The target is the Immunity protein 35 domain-containing protein from Bifidobacterium.

Target sequence: MDIHEAIKLAEQVYPNMGVFGAAQNDVAWIFGLDFKTAENHPSEVGLPQIAVDKQDGSIHQLTPGTDAFWHYMTPDTEEVPLSSL

Starting nanobody, numbered sequentially along the chain: DVQLVESGGGLVQPGGSLRLSCAYSGSISSVAKVDWYRQAPGKERELVAGIEFDDDTGADSTNYADSVKGRFTISRDSAKNTVYLQMNSLKPEDTAVYYCNALILKRRFYRHYWGQGTQVTVSS

This is the structural model for those sequences.
Amino acid sequence: MDIHEAIKLAEQVYPNMGVFGAAQNDVAWIFGLDFKTAENHPSEVGLPQIAVDKQDGSIHQLTPGTDAFWHYMTPDTEEVPLSSL
Amino acid sequence: DVQLVESGGGLVQPGGSLRLSCAYSGSISSVAKVDWYRQAPGKERELVAGIEFDDDTGADSTNYADSVKGRFTISRDSAKNTVYLQMNSLKPEDTAVYYCNALILKRRFYRHYWGQGTQVTVSS
Repeated sequence: MDIHEAIKLAEQVYPNMGVFGAAQNDVAWIFGLDFKTAENHPSEVGLPQIAVDKQDGSIHQLTPGTDAFWHYMTPDTEEVPLSSL
Repeated sequence: DVQLVESGGGLVQPGGSLRLSCAYSGSISSVAKVDWYRQAPGKERELVAGIEFDDDTGADSTNYADSVKGRFTISRDSAKNTVYLQMNSLKPEDTAVYYCNALILKRRFYRHYWGQGTQVTVSS
């Protein structure tokens, strides 16, 4: 799947958020998400970084110490410029 | 900005020891892990050792390639923002450029950062 399809999948799960950072590797698209408006940001809650699996489109939160974090955060991950979105 | 700088490489005889340092600096919110990789001429880069930071418990998790188990030790000094690779009983097959890779949280986004590499040469 391409990046725009992956963003649509992420927006279905997190409809009040937008992508502020993007990266990819062989297995996943990696997104940093932030609330679209200040009113949707009611507290100093941690904002999700997620992986969208390139094979099946499954969405995983990237929390250190979890199996998903170690699986998807591979060392060959490359940043995607926001201008490409 | 985040910078990783390796140091401590050099020329050593078989059976000798070296300690590599990976110093990280810049605008860092947290570090999730640091890995040491190596790449010999004409070979693919391979993982040597890794340390997963557990700042909550202080009980970091370490792992090693089979080829270095019992000879190499990875550790950290978080007060100095440095990860070490102690390399003992060095063999000619340990000759490579050694790179640190850090998985670092900056502005709410985890990224991998690489150092420039430091040459280790084990030769009679």

All structures here, and every gain, loss or tie, are computed rather than measured.

## Positions 52 and 110

What does E52Q/Y110W do to the starting nanobody? Predicted affinity increases, and this mutant becomes the parent. In CDR2, Q52 rests against target W70 as the glutamate did. In CDR3, W110 keeps the tyrosine's backbone hydrogen bond to target Q49 and its contacts with P64 and F69, and now also packs against Q49. The larger ring may fill this site better, although both mutations arrive together and binder F109 loses touch with target I30.

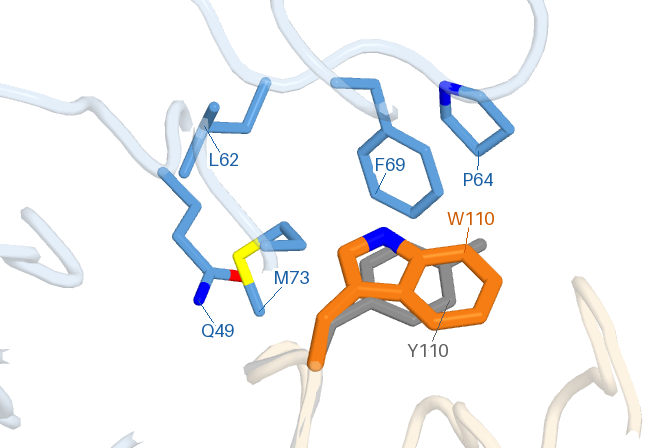
Y110W beside target Q49, P64 and F69, with the old side chain gray, the new one orange and the target blue. In every panel, a dashed line is a polar contact in that particular model; the discussion ignores those that don't recur across predictions.

## Leucine at 108

How does R108L fare in CDR3? It is predicted to be harmless, and the parent stays. Leucine gives up the salt bridge to target D34 but still touches L47, suggesting that the charge pair contributes little.

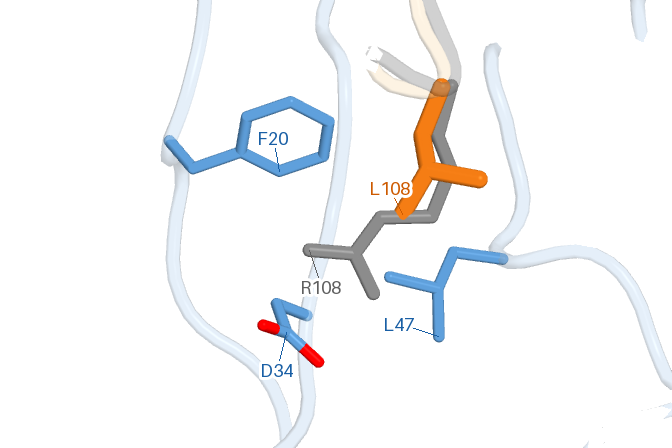
R108L near target F20, D34 and L47.

## Positions 52 and 108

What about Q52N/R108L? The prediction is essentially level, so neither mutation is kept. The shorter N52 still reaches target W70, while L108 again loses the D34 salt bridge and this time touches F20 as well as L47.

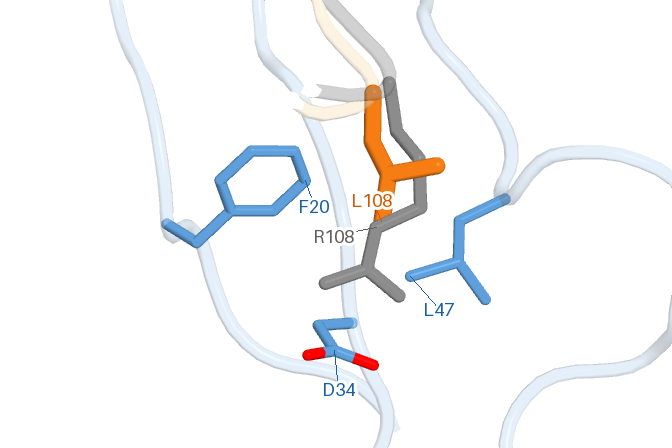
R108L in the double mutant, with target F20, D34 and L47.

## Positions 28 and 103

Does I28T/L103I change the picture? This mutant is a better predicted binder and becomes the parent. Position 28 in CDR1 makes no lasting target contact either way, and I103 in CDR3 meets target F69 and M73 as leucine did.

The differences lie nearby: binder A32 gains target P64, H112 gains T77, and F109 trades F20 for I30. The branched isoleucine may reseat the loops, but neither mutation can be credited alone.

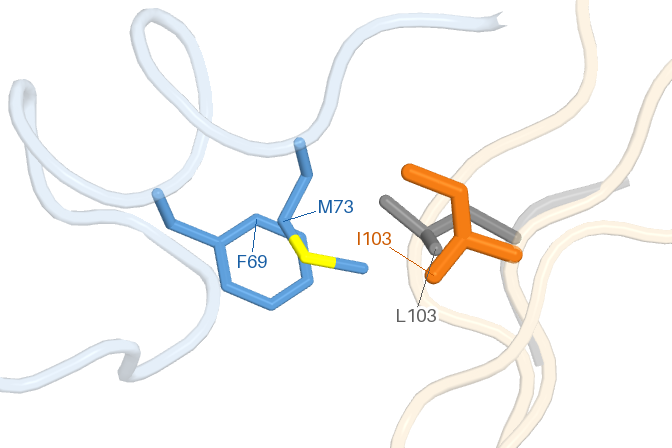
L103I against target F69 and M73.

## Aspartate at 110

What follows from W110D? The mutant falls far behind in the prediction and is dropped. No reliable binding pose emerges. A small, charged side chain is probably a poor substitute for a ring lying against the nonpolar target residues P64 and F69.

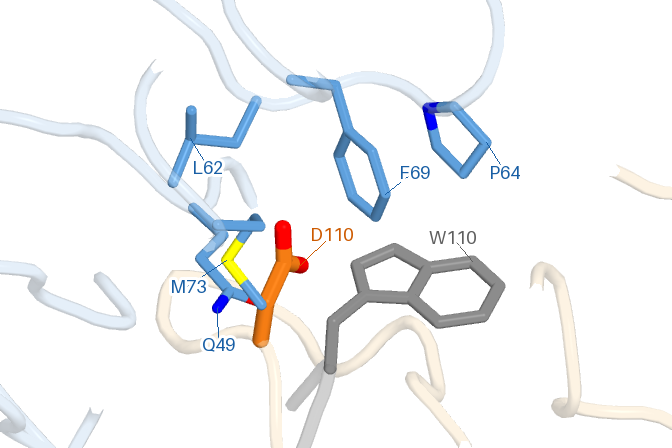
W110D laid onto the parent's pose, with target Q49, P64 and F69.

## Histidine at 108

Does R108H make a difference? Predicted affinity is about the same, and the parent is retained. In this parent's model the arginine has no salt bridge to lose and simply touches target L47, which histidine also does. Binder F109 regains target F20.

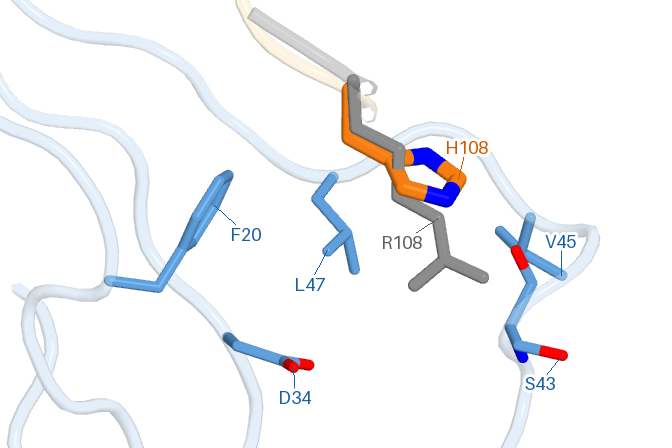
R108H near target F20, D34 and L47.

## Positions 33 and 107

How does K33R/R107I compare? The modelled interface deteriorates sharply, and the pair is discarded. In CDR1, R33 keeps the lysine's contact with target W70, leans on F69 and hydrogen-bonds to the backbone of F69 and M73. In CDR3, position 107 only grazes target F20, before and after.

Other contacts appear, including a hydrogen bond from binder W110 to the target L62 backbone. However, binder R111 stops packing against target E79, and H112 loses T77 and its hydrogen bond to M73. The new bonds may come with a less favorable fit overall, though either mutation could be responsible.

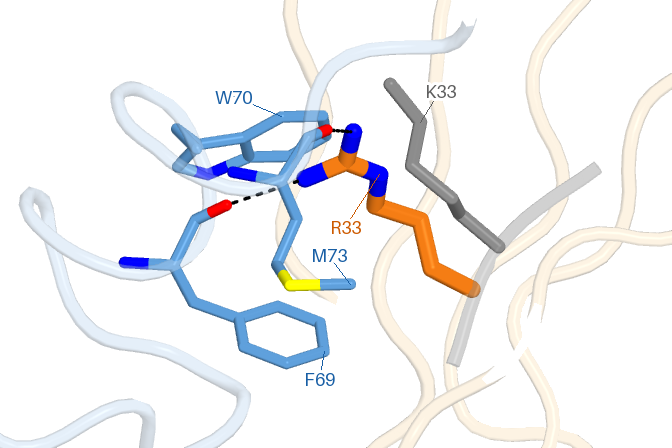
K33R with target F69, W70 and M73.

## Valine at 112

What happens with H112V in CDR3? The mutant comes out ahead in the prediction and is the new parent. Valine gives up the histidine's contacts with target M73 and T74, including the hydrogen bonds to their backbone, and keeps P75 and T77.

In exchange, binder framework R45 forms a salt bridge with target D76, and binder N101 touches P75 and hydrogen-bonds to its backbone. The smaller side chain plausibly lets this target loop settle closer.

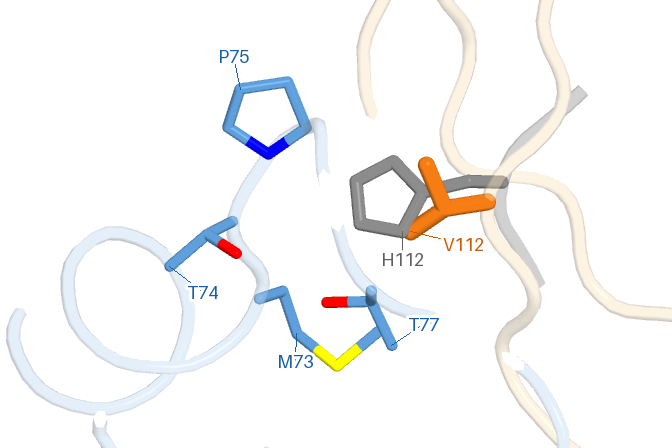
H112V beside target M73, T74, P75 and T77.

## Positions 110 and 112

What is the effect of W110N/V112N? Predicted affinity decreases greatly, so the parent stands. The mutant cannot be placed on the target with confidence. Polar amides replace both the ring against target P64 and F69 and the valine against P75 and T77. Given W110D, the missing ring could be explanation enough.

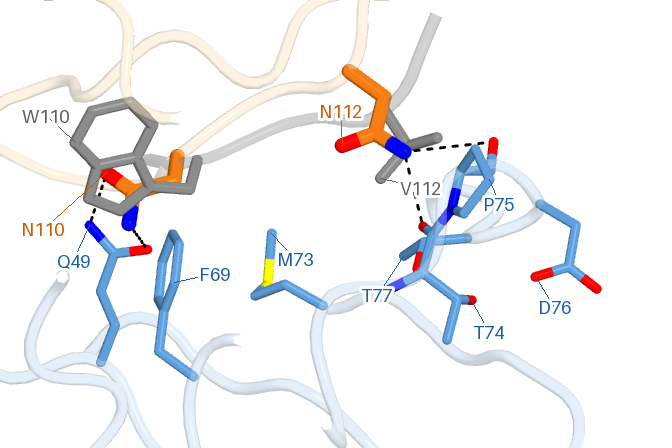
W110N/V112N with target Q49, F69, P75 and T77.

## Glutamate at 52

Does the reversion Q52E matter? It is predicted to be neutral and is not adopted. Both side chains lie against target W70, apparently regardless of charge. This suggests that Y110W supplied the gain in the first mutant.

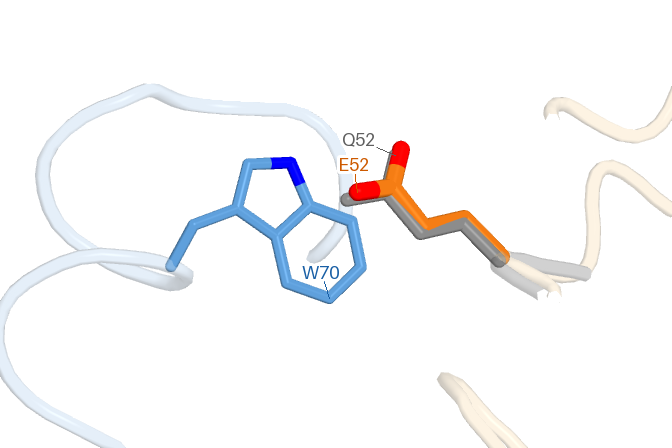
Q52E next to target W70.

## Positions 107 and 108

Where does R107L/R108P land? It is a far poorer predicted binder and is set aside, with no dependable pose. In the parent, R107 brushes target F20, while R108 touches L47 and once more pairs with D34. Since leucine and histidine are tolerated at 108, proline's constraint on the backbone is one suspect, and the loss of R107 is another.

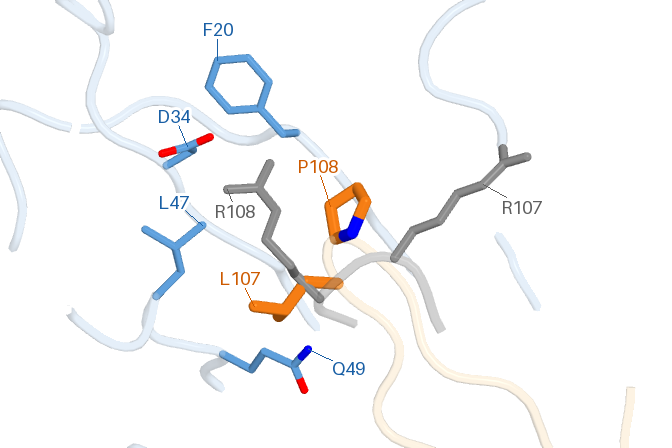
R107L/R108P near target F20, D34, L47 and Q49.

## Tryptophan at 33

What does K33W do? It is predicted to be very harmful and is not carried forward. Lysine lies against target W70, whereas tryptophan meets P64 instead, and binder N101 loses both its packing and its hydrogen bond with target P75. The bulky ring seems to shift how the nanobody sits.

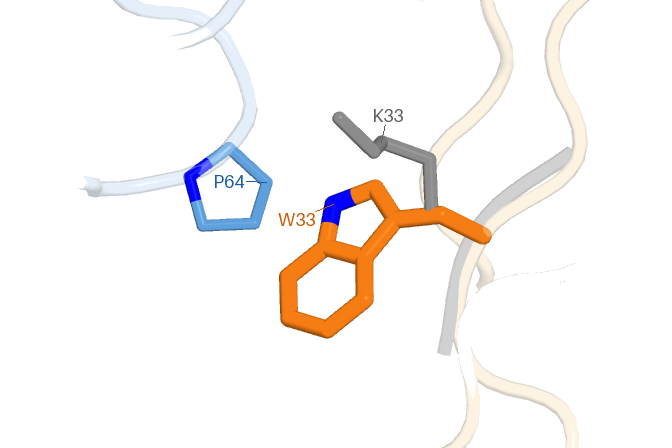
K33W near target P64, with the parent laid onto the mutant's pose.

## Serine at 110

How does W110S turn out? Predicted affinity decreases steeply, and the tryptophan stays. Serine preserves the backbone hydrogen bond to target Q49 but none of the packing against Q49, P64 and F69. Binder L105 picks up target P64 and F69, while A32 loses P64. As with aspartate and asparagine, the likely problem is the missing aromatic surface, which the backbone bond cannot replace.

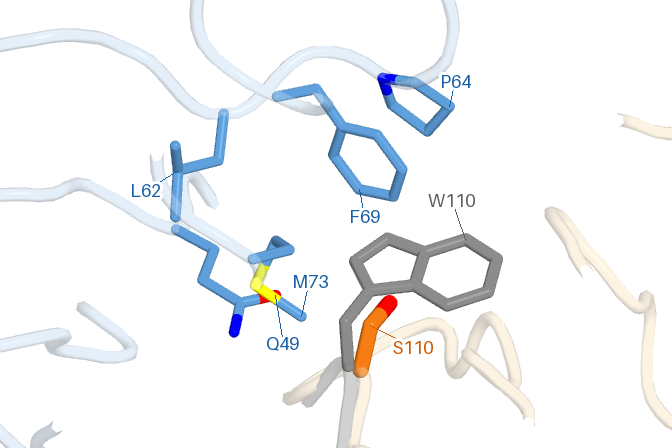
W110S with target Q49, P64 and F69.

## Aspartate at 32

What comes of A32D in CDR1? The modelled interface deteriorates severely, and the mutation is rejected. The alanine nestles against target P64 and F69, but the mutant has no convincing pose. A larger, charged group probably fits poorly in this nonpolar spot.

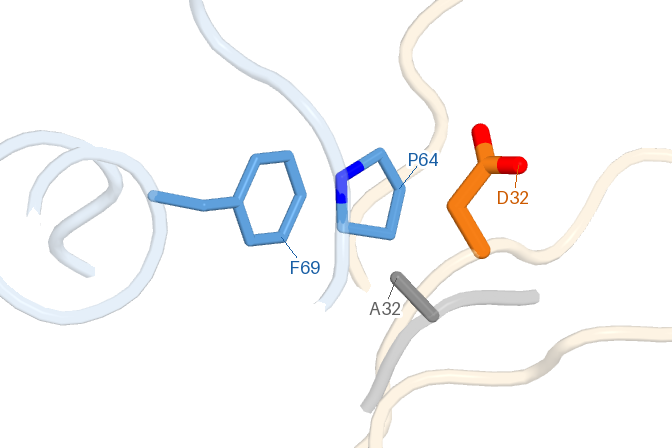
A32D beside target P64 and F69.

## Tyrosine at 112

How does V112Y perform? It comes out far behind in the prediction, so valine remains. Like the earlier histidine, tyrosine touches target M73, T74 and P75 and hydrogen-bonds to the M73 backbone. It loses T77, and the links from binder R45 to target D76 and from N101 to P75 disappear. A ring here appears to obstruct more useful contacts than it supplies.

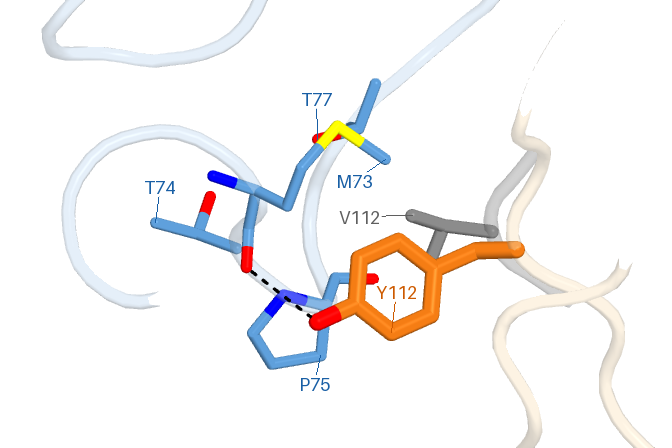
V112Y against target M73, T74, P75 and T77.

## Positions 32 and 107

What does A32I/R107W bring? This is a much poorer predicted binder, and the parent is unchanged. Its placement on the target is uncertain. Isoleucine may crowd target P64 and F69, which would fit a size limit at 32, but the tryptophan replacing R107 near target F20 could also be to blame.

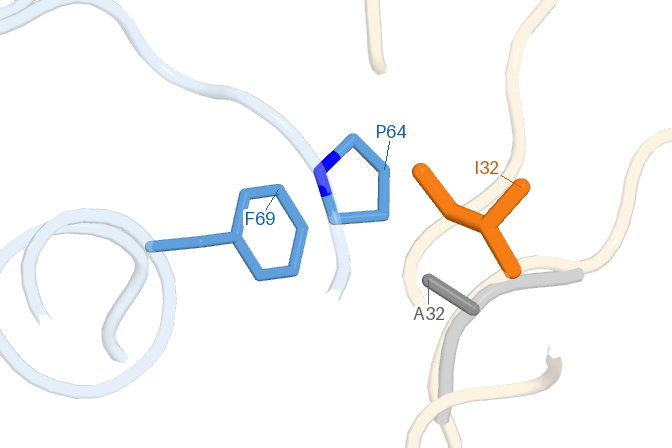
A32I with target P64 and F69.

## Positions 52 and 108 again

How about Q52I/R108W? The pair is predicted to be strongly harmful and is dropped. With no trustworthy pose, contacts cannot explain the result. Branching beside target W70 or a bulky ring near D34 and L47 might exceed what these otherwise tolerant positions accept.

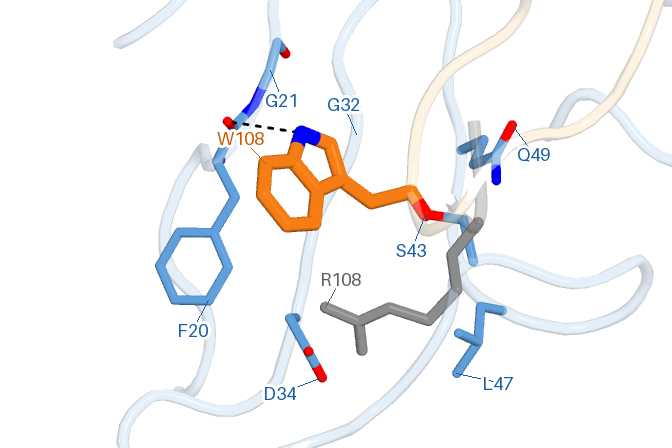
R108W near target F20, D34, L47 and Q49.

## Lysine at 108

What changes with R108K? The prediction hardly moves, and arginine is kept. Lysine retains the charge but forms no salt bridge with target D34 and only skims F20, L47 and Q49, while binder F109 picks up F20. Again the salt bridge looks dispensable.

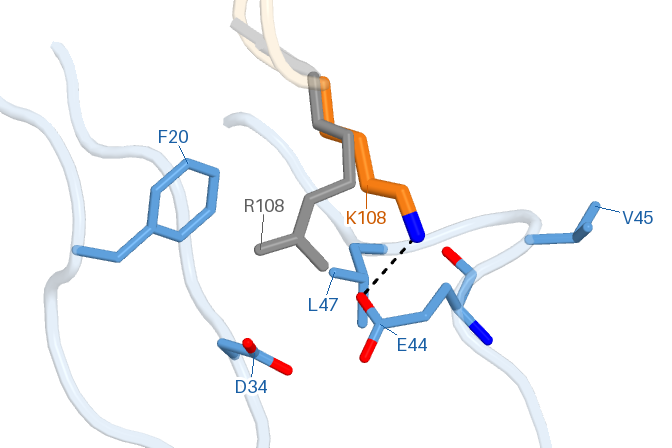
R108K near target F20, D34 and L47.

## Positions 103 and 109

What does I103P/F109M yield in CDR3? Predicted affinity decreases, and the parent is retained. P103 keeps target F69 but loses M73. M109 covers much the same target strands as phenylalanine, including G21, A22, I30, F31, G32 and Q49, exchanging A23 for F20. Binder R107 gains a salt bridge to target E79 as R45 loses its own to D76. Proline's reduced reach or the loss of the flat ring could account for the decline.

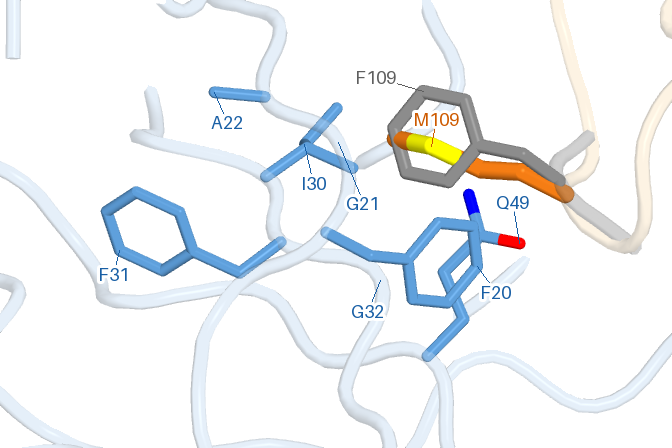
F109M over target G21, A22, I30, F31, G32 and Q49.

## What the predictions favor

The best design carries I28T/E52Q/L103I/Y110W/H112V. It is a far better predicted binder than the starting nanobody, with a confidently modelled interface.

Final sequence: DVQLVESGGGLVQPGGSLRLSCAYSGSTSSVAKVDWYRQAPGKERELVAGIQFDDDTGADSTNYADSVKGRFTISRDSAKNTVYLQMNSLKPEDTAVYYCNAIILKRRFWRVYWGQGTQVTVSS

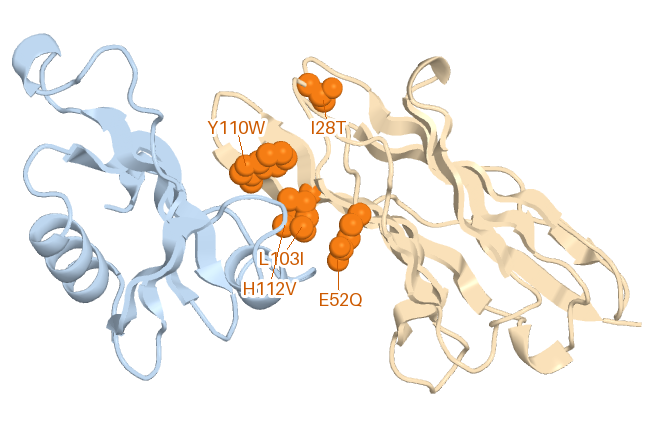
The final complex, with the target pale blue, the binder pale orange and the side chains that differ from the start as orange spheres.

The predictions favor an interface led by CDR3. Binder position 110 needs a large aromatic, preferably tryptophan, against target Q49, P64 and F69. F109 covers the target strands around G21 and G32, and I103 meets F69 and M73, although neither is tested alone. Position 112 favors compact valine, which seems to leave room for binder N101 and R45 to engage target P75 and D76. Binder Y37 and W114 also hold P75, and R111 pairs with target E79.

In CDR1, the models favor small A32 against target P64 and F69, and K33 against W70. There is more freedom at 52, which accepts glutamate, glutamine or asparagine, and at 108, which accepts arginine, lysine, histidine or leucine.

The changes to avoid are small polar residues at 110, a ring at 112, aspartate at 32 and tryptophan at 33. Replacing R107, enlarging A32, adding proline to CDR3 and using R33, I52, W108 or M109 also call for caution, though each is seen only in double mutants.